Mutating a Minibinder Against Ribonuclease HI

Our target is ribonuclease HI from Hyphomicrobiales, an enzyme that cuts the RNA strand of RNA–DNA hybrids. The site spans a helical surface and neighbouring strands, and the binder, 84 residues long, meets it mainly with strands of its own.

The target sequence: MRIVVHTDGSCLHNPGPGGWGAIVCFWDGDTLIERVELSDADLATTNNKMELSAAIVALQHIRGLPHFHPSTPITIISDSQYVVNGATTWLPNWVRNGWRSSDKKPVKNQDLWKAFEFAAAGLSLAFEWVKGHSGNPDNEAADALARATVERLLARA

The starting binder: EKLPKYMSIYGVNGKPYLLIVFFDEDVYFIAYREGEFYVFSSVDPRRVYLKNEEELKERLRELGLSEEAVEKIWEKVKRAFFEN

In silico complex, binder last:
Amino acid sequence: MRIVVHTDGSCLHNPGPGGWGAIVCFWDGDTLIERVELSDADLATTNNKMELSAAIVALQHIRGLPHFHPSTPITIISDSQYVVNGATTWLPNWVRNGWRSSDKKPVKNQDLWKAFEFAAAGLSLAFEWVKGHSGNPDNEAADALARATVERLLARA
Amino acid sequence: EKLPKYMSIYGVNGKPYLLIVFFDEDVYFIAYREGEFYVFSSVDPRRVYLKNEEELKERLRELGLSEEAVEKIWEKVKRAFFEN
């Protein structure tokens, strides 16, 4: 078994109202066994916060599943260079240097990145970057979910 | 002695699902799913399933949180997951 997560986040005006979507797919070989849709929205956020939140919540959802084993391969597919570079390159360096950016100032969104670090701990986790708006069906589905969730939040506000 | 620095609510399909509680050095995840709580923290990464308010509060005390911190977290949980 392997798990593939398609994430996307968006934010109107940035900062402003935004949302995220995550599609969690469970595969046995080439057979899709299960597909779960996760999403939320926030009236006051940023695009980067939504992209990172999608990954955090998806991982927490997966960790909470009754039959989940940490050795199960998880791949997060994202069009966010912020999330992909942050998780694969910047986070190891931030842990090593005490959470300082290259100019020695505190890392932006540090609390969310610490939440991500903890959510990802002990997992078999990989990231794949995809170009946004390239017609990737699963990335488009995550984007549509995020936008629909923001629209529903705004309709109730 | 310690109080939450801040707390963030995350939902799934428009329903509140996850509360993340930030302290200076620690983070706590409190999920509410299918009528049960699930707690996960940087202090003790074991996943603990909890049936109600009392079990949740007791778990938070076991993790070293003061009564004041526990009550602040519970008020946020109540507003987020039960009061909308």

Every structure and binding outcome here is computed, not measured. Each trial mutates the reference, meaning the best design so far, beginning with the starting binder.

Consider S42T with R47M. Binder Ser42 rests on target Phe118, while binder Arg47 lies against target Arg63 and hydrogen-bonds to its backbone despite their like charges. Does the pair raise, lower, or preserve predicted binding? It lowers it. No reliable pose emerges, so we cannot say which mutation is responsible.

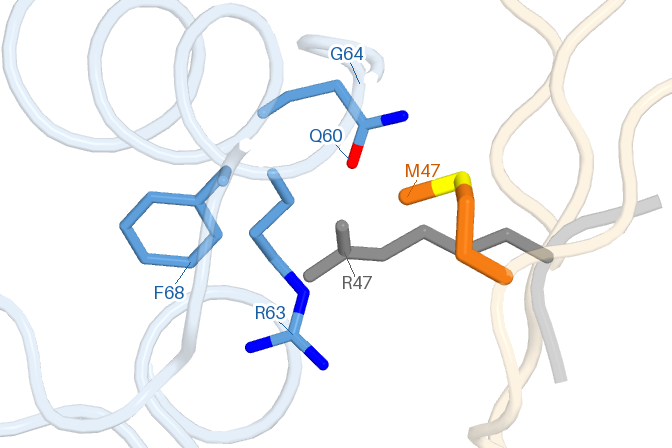
R47M near target Gln60, Arg63, Gly64 and Phe68, with the old side chain gray, the new one orange and target residues blue. Dashes in these pictures mark polar contacts in a single prediction; the discussion ignores those that don't recur across predictions.

Now pair R47M with V27L, where binder Val27 touches target Phe118. Can you identify the impact? Predicted binding strength increases, and both mutations enter the reference. Leu27 reaches target Lys114 as well as Phe118, and Met47 still lies against target Arg63. Wider packing and relief of charge repulsion could each help, but neither mutation is tested alone.

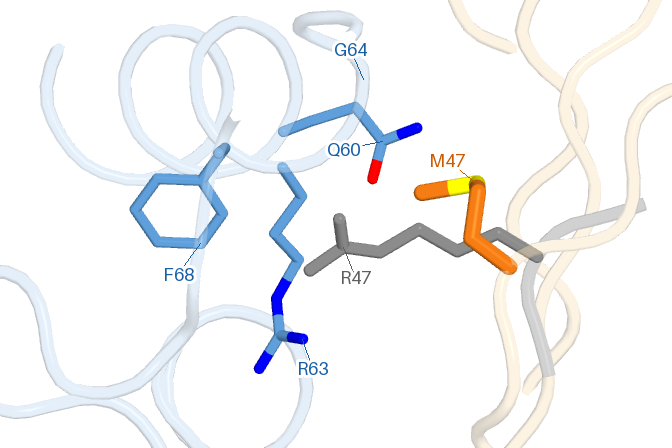
R47M beside target Gln60, Arg63, Gly64 and Phe68.

Binder Ile20, on the second strand, just grazes target Ile56 and Ala115. Is the I20R variant worse at binding than the reference? Yes, it is predicted to be far worse, with no dependable pose. A long, charged side chain probably fits poorly against this nonpolar patch.

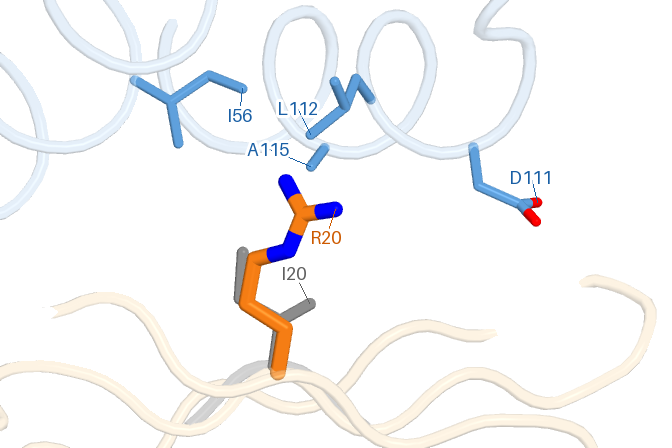
I20R laid onto the earlier pose, with target Ile56, Asp111, Leu112 and Ala115.

Along the same strand, binder Phe22 leans on target Asp111 and Ala115. True or false: F22I would boost affinity? False; predicted affinity goes down. The variant cannot be placed with confidence, but branched isoleucine may cover this stretch of helix less well than a flat ring.

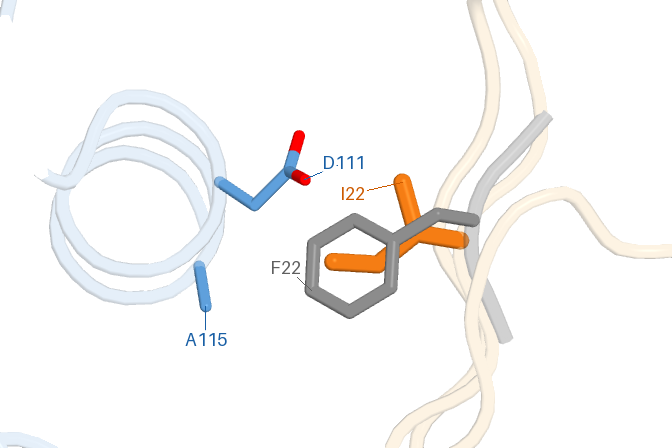
F22I with target Asp111 and Ala115.

Binder Leu27, on the third strand, contacts target Lys114 and Phe118. How would you describe the impact of L27I on predicted binding? Negligible, most likely, and the reference keeps leucine. Ile27 holds Lys114 but releases Phe118. Elsewhere, binder Tyr17 gains a hydrogen bond to target His61, while binder Phe40 leaves target Gln60, so gains and losses may cancel.

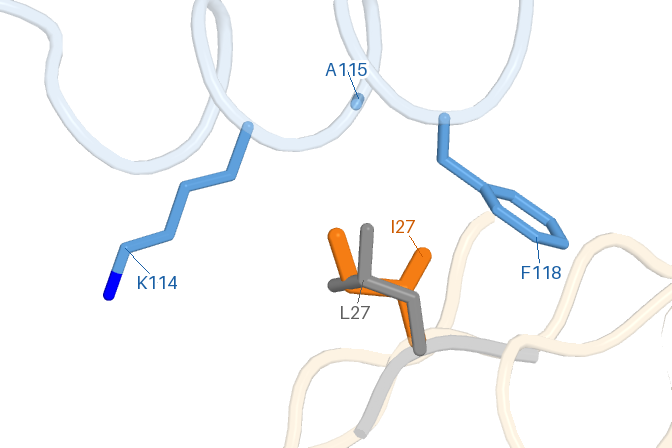
L27I with target Lys114, Ala115 and Phe118.

Binder Ser41, on the fourth strand, only brushes target Phe118. True or false: S41V would cost some binding? True, binding is predicted to weaken. There is no trustworthy pose, and so faint an original contact does not explain the loss.

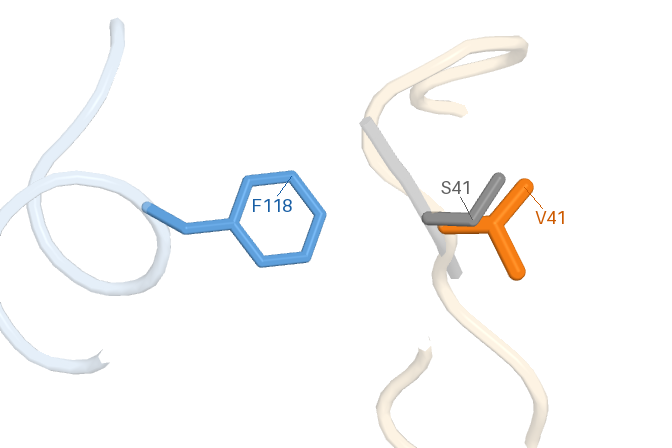
S41V beside target Phe118.

Consider P16W, where the binder's second-strand proline makes no consistent contact with the target. Does it raise, lower, or preserve predicted binding? It raises it, and Trp16 joins the reference. Its ring lies against target Val57 and His61 and hydrogen-bonds to the histidine, plausibly putting an idle position to work. Binder Tyr10 also gains packing with target Trp20 and a hydrogen bond to target Ser53, though binder Tyr17 and Phe40 lose contact with target Val57 and Gln60, respectively.

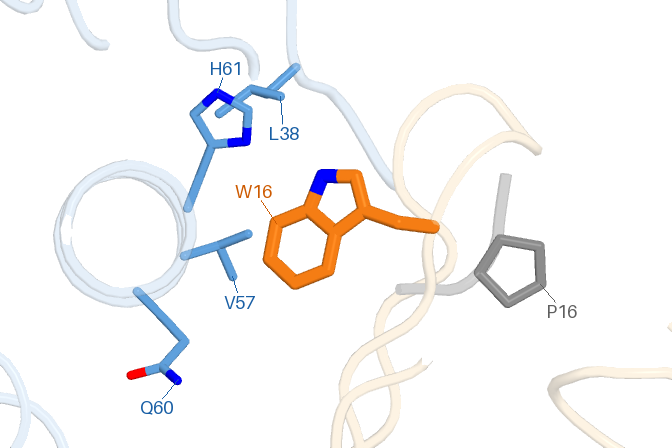
P16W, the old binder laid onto the new pose, with target Leu38, Val57, Gln60 and His61.

Binder Ile20 sits against target Ala115. What is the impact of I20L? Computed binding strength decreases sharply, and no convincing pose is found. Leucine is about as hydrophobic as isoleucine, so this result and I20R together suggest that the position needs isoleucine's particular shape, branched close to the backbone.

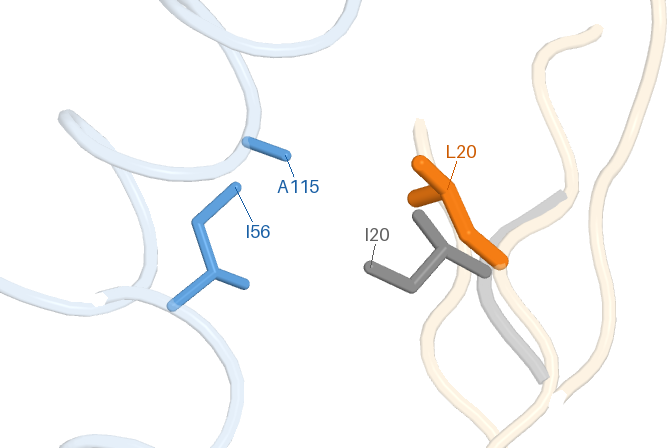
I20L laid onto the earlier pose, with target Ile56 and Ala115.

Take Y10F with F40W. Binder Tyr10 touches target Trp20, Ser53 and Val57 and hydrogen-bonds to the serine; binder Phe40 touches target Arg63 and Phe118. Is this variant worse than the reference? Yes, its modelled binding is far worse, and its placement is uncertain. Losing the tyrosine hydroxyl could matter, as could tryptophan's bulk, and this trial cannot separate them.

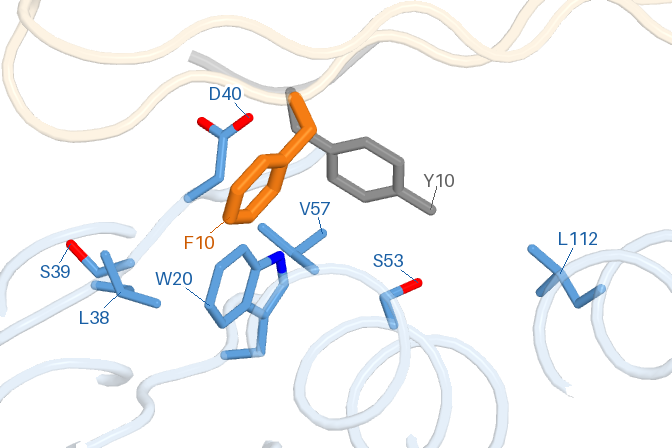
Y10F laid onto the earlier pose, with target Trp20, Leu38, Ser39, Asp40, Ser53, Val57 and Leu112.

Binder Arg33, on the third strand, hydrogen-bonds to both the backbone and the side chain of target His61. True or false: R33H would boost affinity? False; expected affinity falls steeply. Without a reliable pose, we can only infer that histidine lacks the reach to make arginine's bonds.

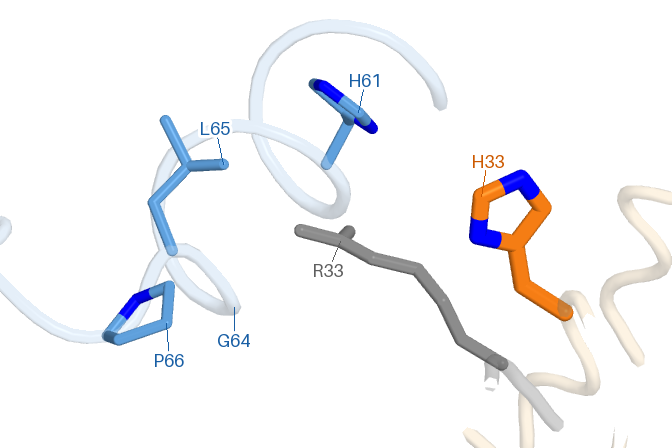
R33H with target His61, Gly64, Leu65 and Pro66.

Binder Leu18, on the second strand, rests against target Gln60. How would you describe the impact of L18E? Negative, according to the prediction. Glu18 touches and hydrogen-bonds to target His61, but the binder shifts: its Tyr10 loses target Ser53, and its Gly11 backbone loses a hydrogen bond to target Asp40. The new bond seems not to repay the disturbance to the first strand.

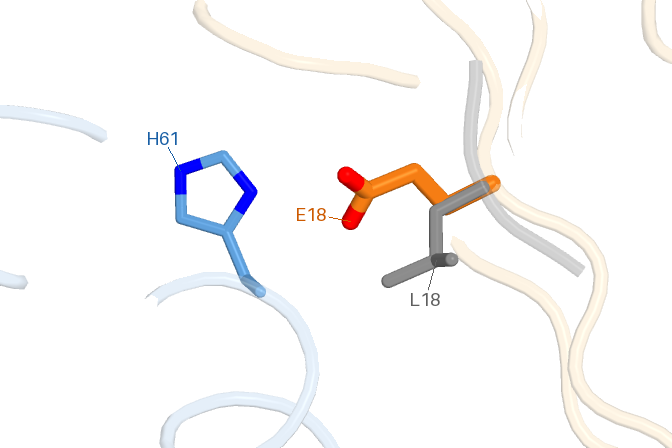
L18E, the old binder laid onto the new pose, with target His61.

Binder Phe40, on the fourth strand, lies against target Arg63 and Phe118. True or false: F40R would cost some binding? False; predicted binding gains greatly, and Arg40 enters the reference. It keeps both contacts and adds a hydrogen bond to the backbone of Phe118. Arginine's long stem can pack while its tip donates hydrogen bonds, which apparently outweighs the like charge of nearby Arg63.

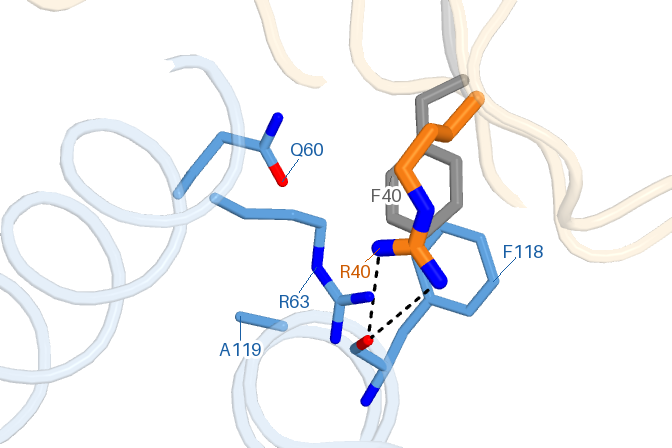
F40R with target Gln60, Arg63, Phe118 and Ala119.

Consider M7L, on the binder's first strand, where methionine has no lasting target contact. Does it raise, lower, or preserve modelled binding? It raises it, and Leu7 is carried forward. Leucine settles against target Asp111 and Leu112. Binder Val12 gains contact with target Val57, and binder Asn13 gains hydrogen bonds to the backbone of target Ser39. The first strand may be better seated, although binder Trp16 and Tyr38 give up target Gln60 and Gly64, respectively.

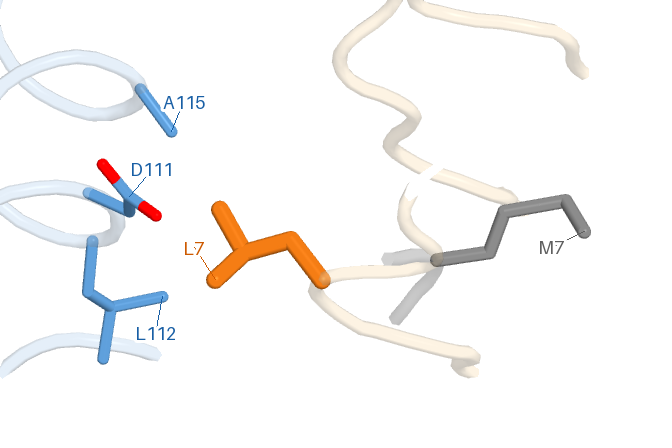
M7L, the old binder laid onto the new pose, with target Asp111, Leu112 and Ala115.

Binder Leu7 touches target Asp111 and Leu112, and binder Arg33 hydrogen-bonds to target His61. Can you identify the impact of L7Y with R33E? Predicted binding strength decreases. Tyr7 keeps only Leu112, and Glu33 finds no steady partner. Binder Ile9 picks up target Trp20 and Val57, while binder Tyr10 loses target Trp20 and Ser53. The bulkier ring may disturb the first strand, or the missing His61 bond may matter, or both.

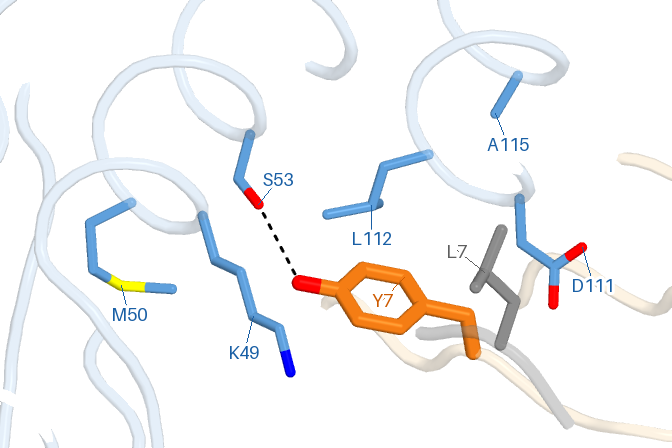
L7Y with target Lys49, Met50, Ser53, Asp111, Leu112 and Ala115.

Binder Asn13, in a loop, hydrogen-bonds to the backbones of target Glu37 and Ser39, and also pairs with Ser39 backbone to backbone. Is the N13H variant worse than the reference? Yes, it is predicted to bind less well. His13 merely skims target Ser39 and Arg152. Binder Val12 loses target Trp20 and Val57, and binder Arg33 loses its bond to target His61. Asparagine's small amide probably fits this target strand in a way that a ring cannot.

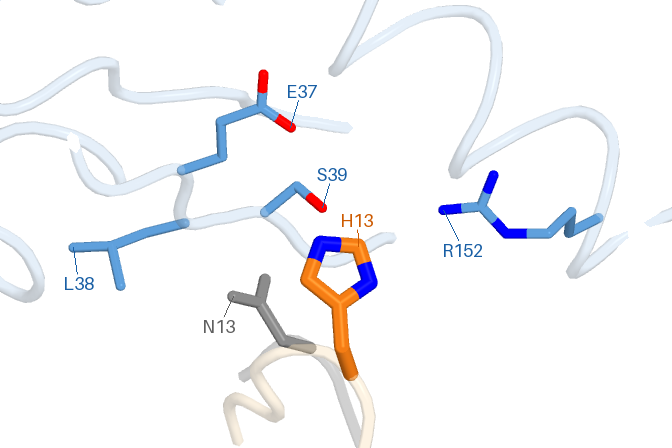
N13H with target Glu37, Leu38, Ser39 and Arg152.

Binder Arg40 contacts target Arg63 and Phe118 and bonds to the latter's backbone. True or false: R40L would boost affinity? False; computed affinity drops a long way. Leu40 retains only the packing against Phe118, and binder Val12 loses target Trp20. Removing the like charge apparently cannot make up for arginine's reach and hydrogen bond.

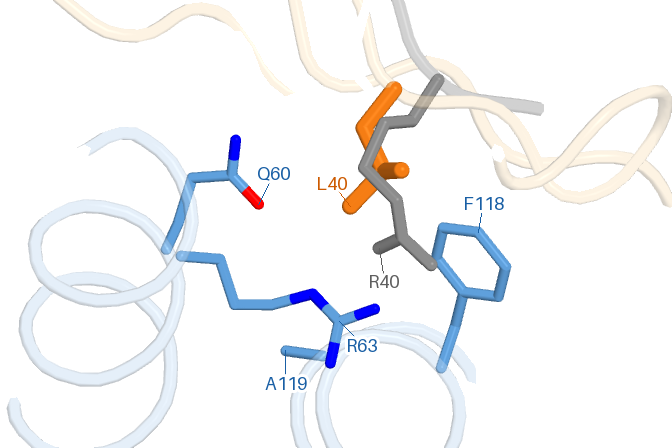
R40L with target Gln60, Arg63, Phe118 and Ala119.

The best design therefore carries M7L, P16W, V27L, F40R and R47M. It is predicted to bind far better than the start, with a confidently modelled interface.

Its sequence: EKLPKYLSIYGVNGKWYLLIVFFDEDLYFIAYREGEFYVRSSVDPRMVYLKNEEELKERLRELGLSEEAVEKIWEKVKRAFFEN

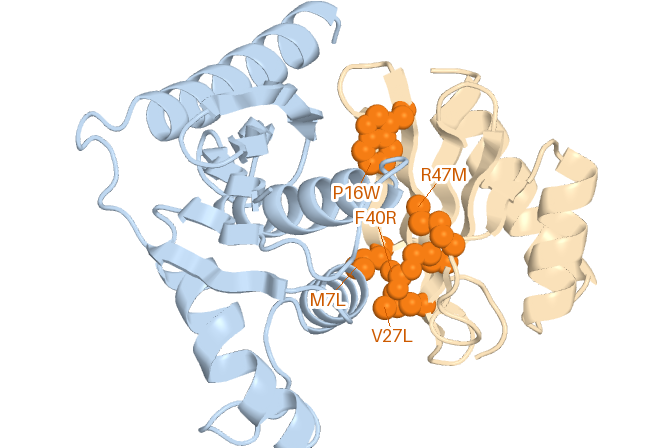
The final complex, target pale blue and binder pale orange, with side chains that differ from the start as orange spheres.

So what does this target want? Along its strands and adjoining helix, the predictions favor packing joined to hydrogen bonds: binder Tyr10 against target Trp20, Ser53 and Val57, binder Gly11 bonded to target Asp40, and the amide of binder Asn13 on the target's backbone. Around target His61, they favor a large aromatic ring at binder position 16 and a long arginine at 33.

From target Asp111 to Phe118, they favor closely fitted hydrophobic side chains on the binder: leucine at 7, isoleucine at 20, phenylalanine at 22, and leucine or isoleucine at 27. Beside target Arg63, arginine does best of the residues tried at binder position 40, where it both packs and bonds, while methionine at 47 is supported only in combination.

On the binder, the predictions argue against the charged replacements tried at 18 and 20, valine at 41, even a near twin of Ile20, and mutations that buy a local contact while pulling Tyr10 off its partners.